The target is transcription termination/antitermination protein NusG from Thermodesulfobacteriota.

Target sequence: MSQKWYGVHTYSGYENKVRLNLTERVKNEKMEDLFGEILIPSETVVELKKGEKKTSSRKFFPGYILIKMELTDETWHIVKETAKVTGFVGGNTPFPIPDEEVNKIARRMEEGAEKPRPKVEFDVGETVRVVDGPFLNFTGVIEDVKPDKGKLRVAVTIFGRSTPVELEFMQVEKC

Starting minibinder: SERRRRILERFRRRFRDDLERFPGFDEDAFREYVERLEDGEDDPEAVAEEVGIPEGATLFYRMMYRLFRQFARQQQ

Structure prediction before any mutation:
């Protein structure tokens, strides 16, 4: 059991192409036994655009891919020679990434596919109006943004009093 | 500690390209994050928030911290 996870740098935007080209090369060189899964760390995000729900993919680590592989001179060379690869995490001596960390990333990717997170378009200090939930039509000022969880803390003004409330991105709109 | 500070500096040199490629990476925040977790704080998400790591970056900082731990073991 000698396969470990390694991080590989690519030019930003080329992650999918590198995965495809690498997968093809591995097959052509008959080295499938030395390679496992290739992950592109990303999450599904949801935004309202013109009142319409749209989903897209946002990279956790732009310009990174994760490759499960046995590290040999040959596998190292194949990865390094793939177009738009710039190197390994850890430099010239690739440093393996603990399985626990890769599993955490993979689990977050799976969670994002199940419950896509809203795309972050909000900043602290912005005024928003609540468009869903028990505080419908009240306004407030954003105090904190939690983009990983798709949540905001908003100081909602109710009859002249400001009350901090945790809301989801989809429950508010910018004023 | 002085030993941890030396190991962290060696880590930064070894992983310089990795750290510099991540948009907006804050070396001071990472140093404080590492120091607090190594000092025994048990809530990495709370530490990340307190040192100013954006929530969208927490997975990267956590991964780099875990690589630091693994790297530090190899420095013995």

Structures and outcomes alike are computed: a prediction, not an assay, settles each comparison.

## Variant 1: F15M/D18V/R66N

In the starting binder, the first reference, F15 rests on target V89, G90 and F95, D18 hydrogen-bonds to target H9, Y64 and G90, and R66 forms salt bridges with target E100 and E101. Against the reference, F15M/D18V/R66N loses heavily on predicted binding. The variant cannot be placed reliably. Lost polar pairings may be responsible, but no single edit can be blamed.

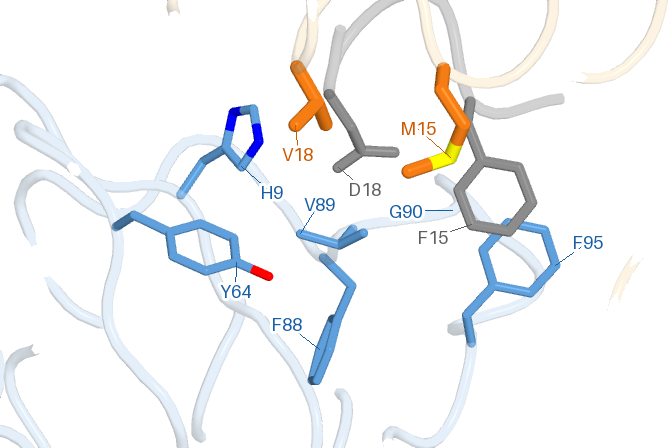
D18V and F15M near target H9, Y64, V89 and F95, with old side chains gray, new ones orange and target residues blue. Dashes in these pictures mark polar contacts in a single prediction; only those that persist from model to model count as bonds in the text.

## Variant 2: T58I/F71Y

On binder helix 4, T58 grazes target R108 and F71 lies against target F95. If T58I/F71Y is made, binding is predicted to be better. I58 has no stable partner and Y71 keeps the aromatic contact with F95, so the contacts do not explain the gain. This variant becomes the reference.

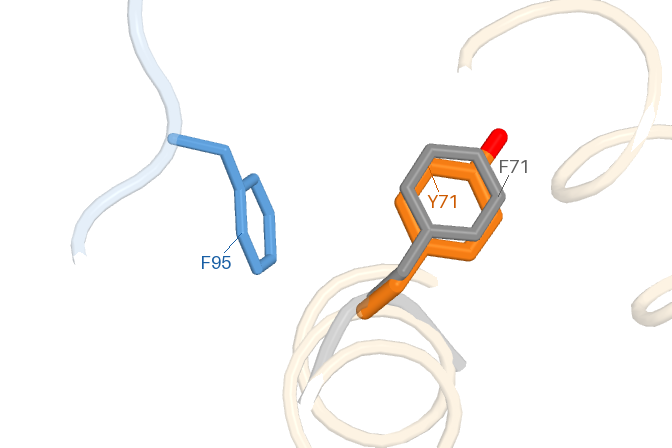
F71Y beside target F95.

## Variant 3: M63F

Binder M63, in helix 4, sits against target F61 and I97. Versus the reference, the M63F variant is predicted to be the weaker binder. F63 keeps both partners and adds target I105, yet a rigid ring may fit this hydrophobic patch less comfortably than flexible methionine.

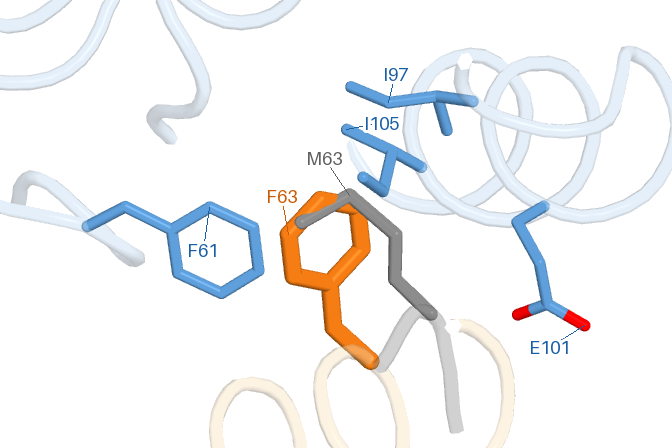
M63F among target F61, I97, E101 and I105.

## Variant 4: D18K

Binder D18, in helix 1, touches target V89 and hydrogen-bonds to target H9, the G90 backbone and, through its own backbone, Y64. The D18K change is predicted to hurt binding badly. No dependable pose emerges. Long, positive lysine probably cannot replace a short hydrogen-bond acceptor here.

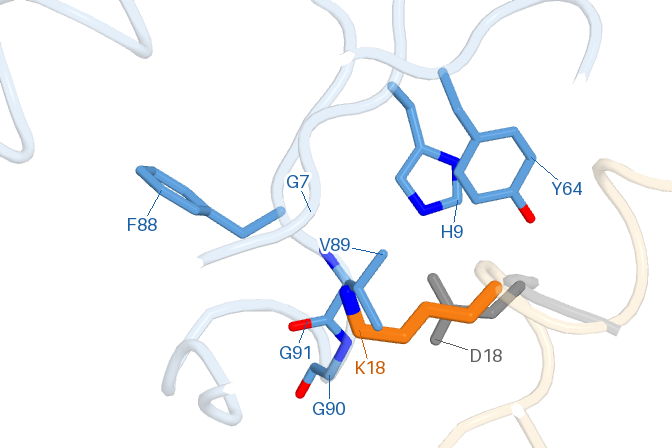
D18K laid onto the reference pose, near target H9, Y64, V89 and G90.

## Variant 5: L67M

Binder L67, in helix 4, contacts target F95 and I97. Against the reference, L67M wins on predicted binding. M67 keeps F95 and meets target V89 in place of I97, suggesting that an unbranched side chain follows this nonpolar surface better. L67M joins the reference.

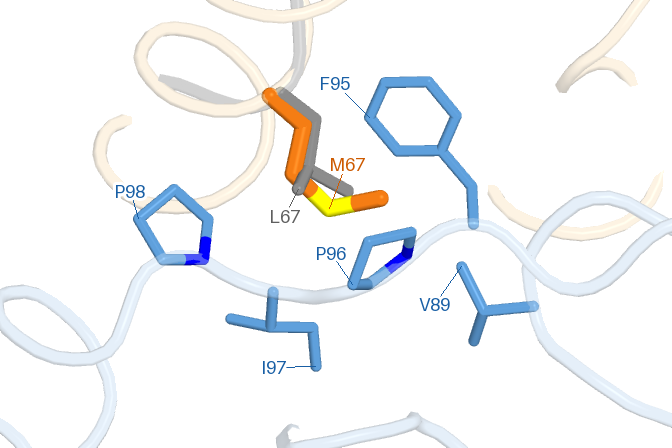
L67M with target V89, F95 and I97.

## Variant 6: I7A/M64Y

Neither binder I7 (helix 1) nor M64 (helix 4) touches the target consistently. If I7A/M64Y is made, binding is expected to be far poorer. Binder Y64 hydrogen-bonds to target Y64, but the pose shifts. Although some new contacts form, binder F15 leaves target V89 and F95, and binder R14 loses target T93. Either edit could have altered the binder's internal packing.

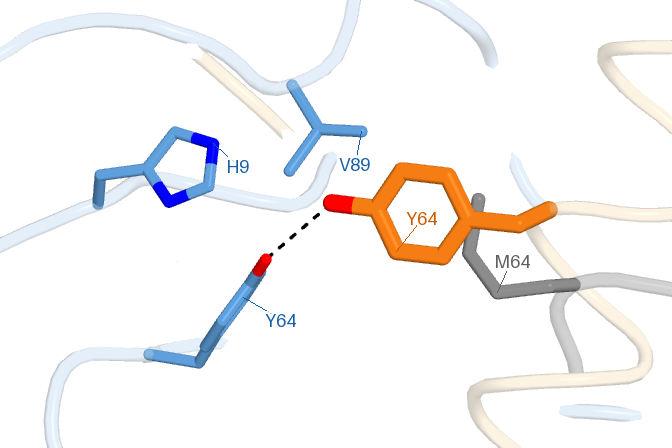
Binder edit M64Y near target H9, Y64 and V89.

## Variant 7: D42T/M64Y

Binder D42 lies in a loop and, like M64, has no lasting target contact. Versus the reference, the D42T/M64Y variant is predicted to be much the weaker binder. Its placement is too uncertain to interpret. M64Y is shared with the previous variant and so falls under suspicion, but neither variant isolates it.

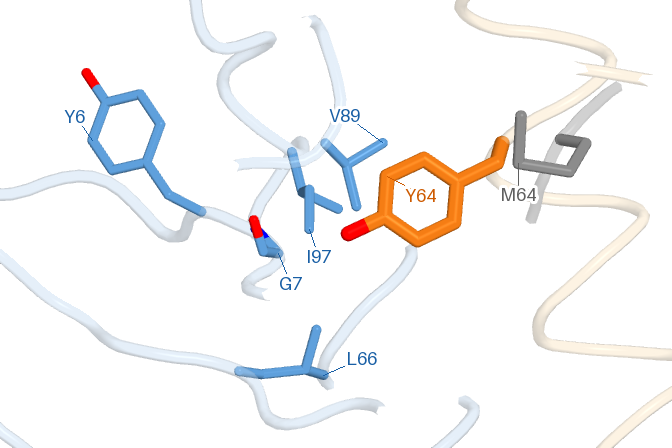
M64Y with target Y6, L66, V89 and I97.

## Variant 8: Q74M

Binder Q74, near the end of helix 4, touches target F95. The Q74M change is neutral for predicted binding. M74 still meets F95, and binder P23 now reaches target P62. Extra hydrophobicity seems to add little at this position, and the reference keeps Q74.

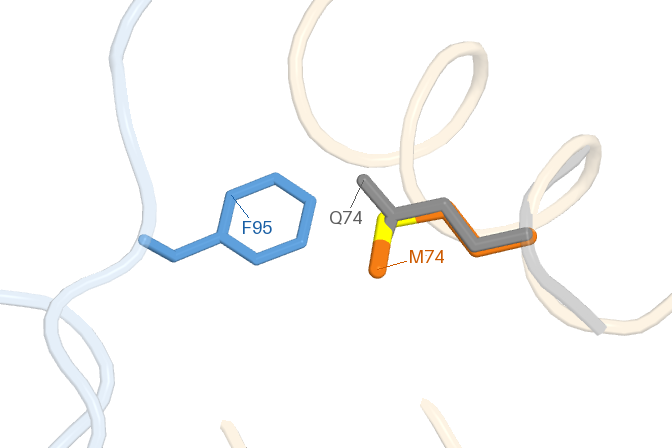
Q74M beside target F95.

## Variant 9: M67I/Y71F

Binder M67 lies on target V89 and F95, and binder Y71 shares F95. Against the reference, M67I/Y71F loses on predicted binding. Both new residues touch F95, but I67 misses V89. Target E101 also loses its salt bridge to binder R66, while gaining contact with binder M63. Isoleucine's branching, the missing hydroxyl or both may be at fault.

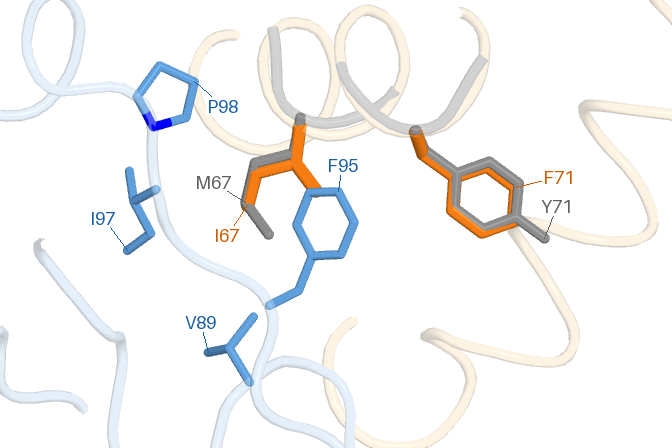
M67I and Y71F with target V89, F95 and I97.

## Variant 10: E55V

Binder E55, in helix 4, forms a salt bridge with target R117 and sits against target P147 and the like-charged D148. If E55V is made, binding is predicted to be much poorer. The variant has no reliable pose. Pairing with R117 plausibly outweighs any repulsion from D148, and valine also tends to suit helices less well.

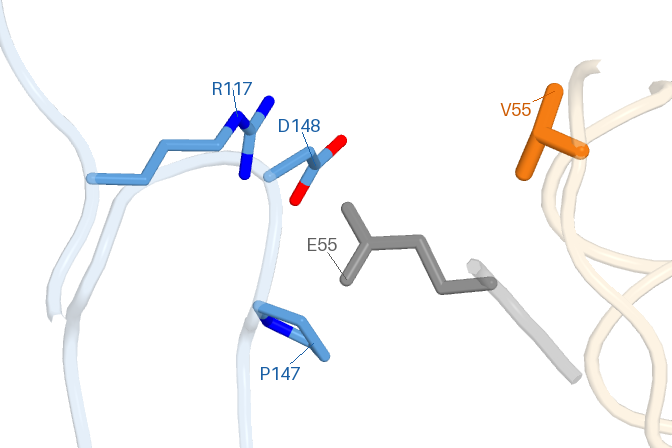
E55V laid onto the reference pose, near target R117, P147 and D148.

## Variant 11: D18E/E55F/R62E

Binder D18 hydrogen-bonds to target Y64 and G90, binder E55 pairs with target R117, and binder R62 pairs with target E101, close to K104. Versus the reference, the D18E/E55F/R62E variant is expected to be a far weaker binder. It cannot be positioned with confidence. Removing one charge, reversing another and lengthening the aspartate could each contribute.

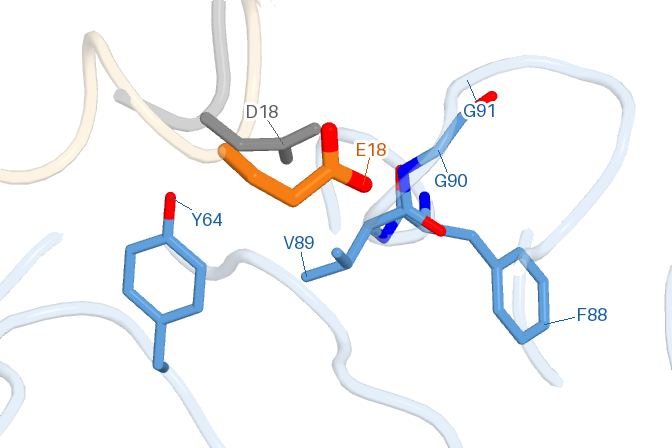
D18E laid onto the reference pose, near target Y64, V89 and G90.

## Variant 12: L19M/G24D/Q70A

Binder L19 (helix 1) and G24 (a loop) lack stable target partners, while Q70 (helix 4) touches target F95. The L19M/G24D/Q70A change sharply hurts predicted binding. The binder sits differently, with M19 brushing target F60 and F61, D24 brushing target V120 and P147, and A70 on F95. Replacing a loop glycine might strain the fold, but the edits are not separated.

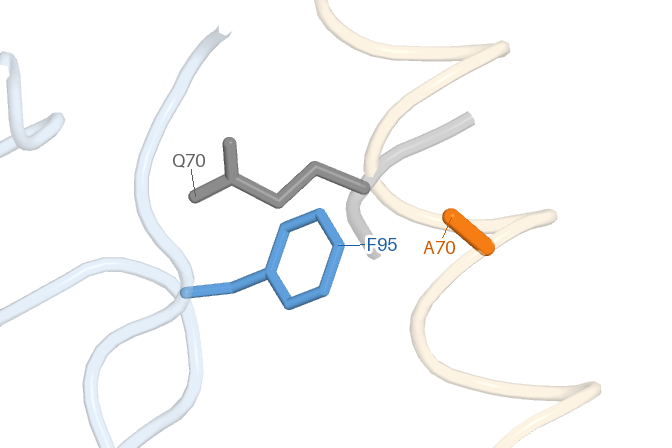
Q70A beside target F95, with the reference binder laid onto the new pose.

## Variant 13: Q70V

Binder Q70, which leans on target F95, is here edited alone. Against the reference, Q70V ties on predicted binding. V70 keeps the contact, so the glutamine amide appears dispensable. The reference is unchanged.

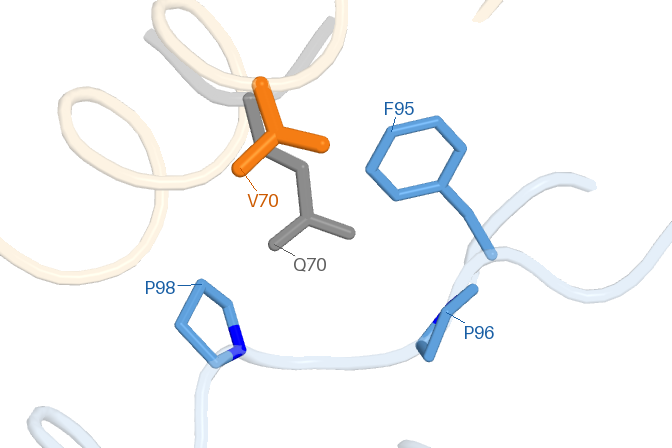
Q70V with target F95, P96 and P98.

## Variant 14: R10A/E49R/Y71F

Binder R10 (helix 1) and E49 (helix 3) make no regular target contact, and Y71 rests on target F95. If R10A/E49R/Y71F is made, binding is expected to be poorer. F71 stays on F95 and binder P23 gains target P62, which does not account for the loss. Together with variants 2 and 9, this suggests a preference for tyrosine at 71, though that edit never occurs alone.

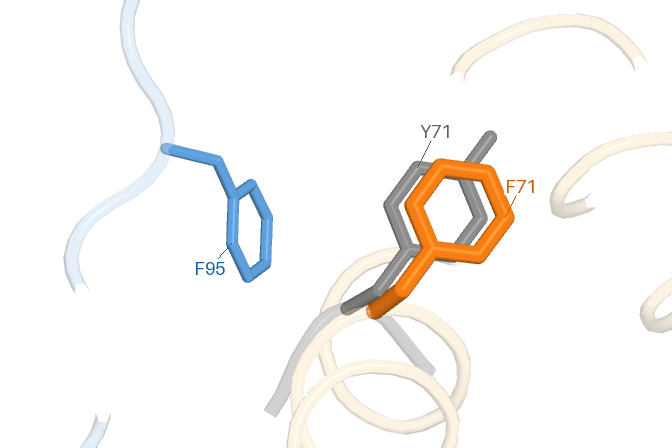
Y71F beside target F95.

## Variant 15: R10E/G56R/M64Y

Binder R10 in helix 1, and G56 and M64 in helix 4, all lack persistent target contacts. Versus the reference, the R10E/G56R/M64Y variant is predicted to be the stronger binder, and it becomes the reference. E10 has no steady partner, R56 grazes target E121, and binder Y64 hydrogen-bonds to target Y64 while nestling against it and V89. Binder R14 loses target G90, and binder F22 loses target F61.

The tyrosine's contacts look useful, but M64Y also appears in two large losses. Its effect may depend on the accompanying edits, or the gain may come from those edits instead.

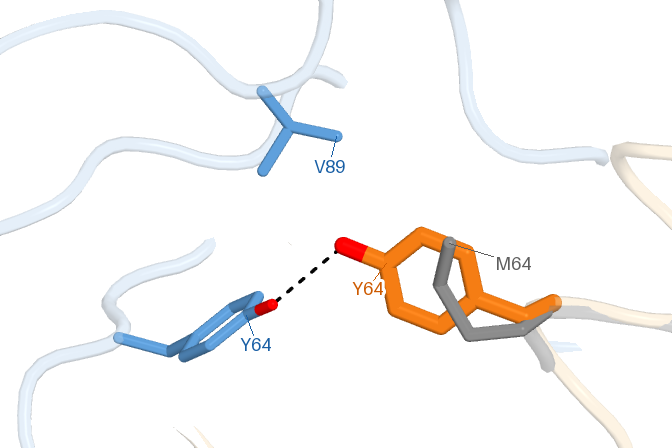
Binder edit M64Y with target Y64 and V89.

## Variant 16: Q70L

Binder Q70 still contacts target F95 in the new reference. The Q70L change is predicted to be neutral for binding. L70 touches the same ring, apparently with no more benefit than valine offers, and is not carried forward.

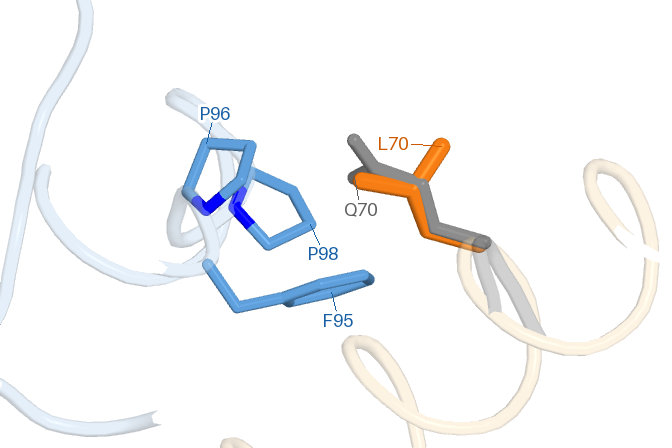
Q70L with target F95, P96 and P98.

## Variant 17: L8F/Y33F/Q70L

Binder L8 (helix 1) and Y33 (helix 2) have no consistent target partner, and Q70 meets target F95. Against the reference, L8F/Y33F/Q70L ties on predicted binding. Neither phenylalanine joins the interface, L70 keeps F95, and binder R62 loses its packing against target E101. The edits seem tolerated but are not kept.

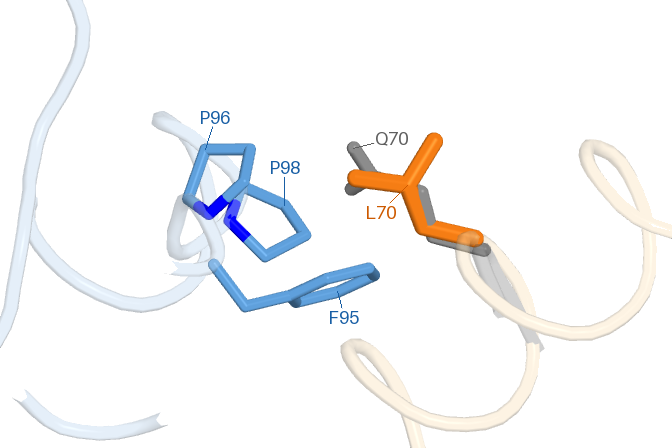
The Q70L edit of this variant near target F95, P96 and P98.

## Variant 18: F22L/D42T

In the binder's loops, F22 rests on target P62 and D42 has no stable target contact. If F22L/D42T is made, binding is predicted to be comparable. L22 only skims target F60, T42 gains no partner, and binder R21 picks up target Y64. The ring at 22 seems inessential, and the reference stands.

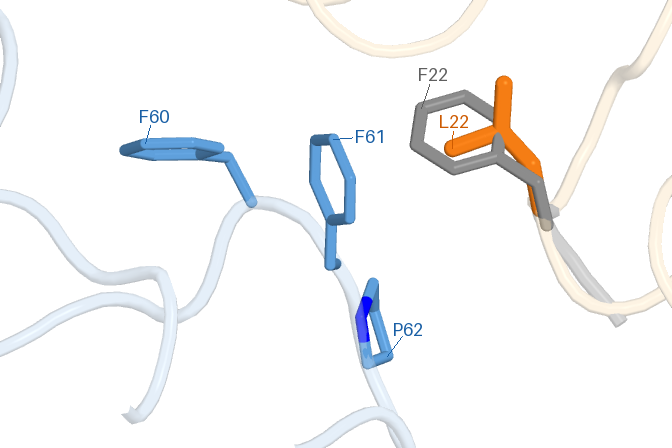
F22L near target F60, F61 and P62.

## The resulting design

The overall best carries R10E/G56R/T58I/M64Y/L67M/F71Y. It is predicted to bind far better than the start, with a confidently modelled interface.

Final sequence: SERRRRILEEFRRRFRDDLERFPGFDEDAFREYVERLEDGEDDPEAVAEEVGIPERAILFYRMYYRMFRQYARQQQ

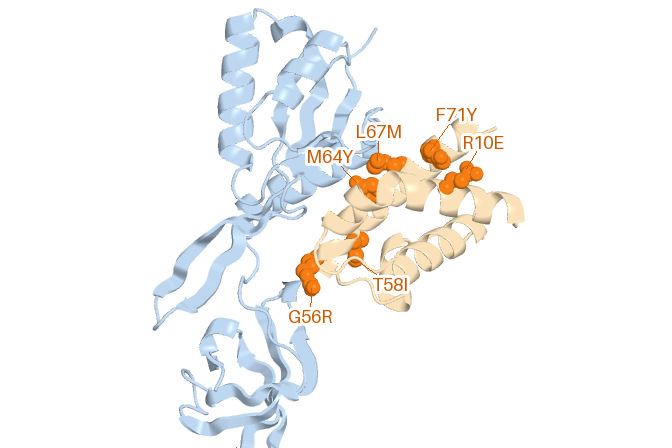
The final complex, with the target pale blue, the binder pale orange and side chains that differ from the start as orange spheres.

## What this target wants

The predictions favor a hydrophobic binder face, made of F15, L59, F60, M63, M67 and Y71, covering target F61, Y64, V89, F95 and I97. Flexible side chains seem to suit it: methionine beats phenylalanine at binder position 63 and leucine at 67. Tyrosine appears preferable at 71, on evidence from combined edits. Tyrosine at binder position 64 can hydrogen-bond to target Y64, but accompanies a gain only alongside R10E/G56R.

Around that face, the predictions favor keeping the charged residues: binder D18 for hydrogen bonds at target H9 and G90, and binder E55 opposite target R117. Binder R62 and R66 complement the acidic patch at target E100 and E101, although neither is tested alone.

The clearest things to avoid are lysine at binder position 18 and valine at 55, each enough alone for a large predicted loss. Nonpolar replacements at 70 and 74 bring no predicted gain. Positions without target contacts also deserve care, since editing them can shift the whole pose.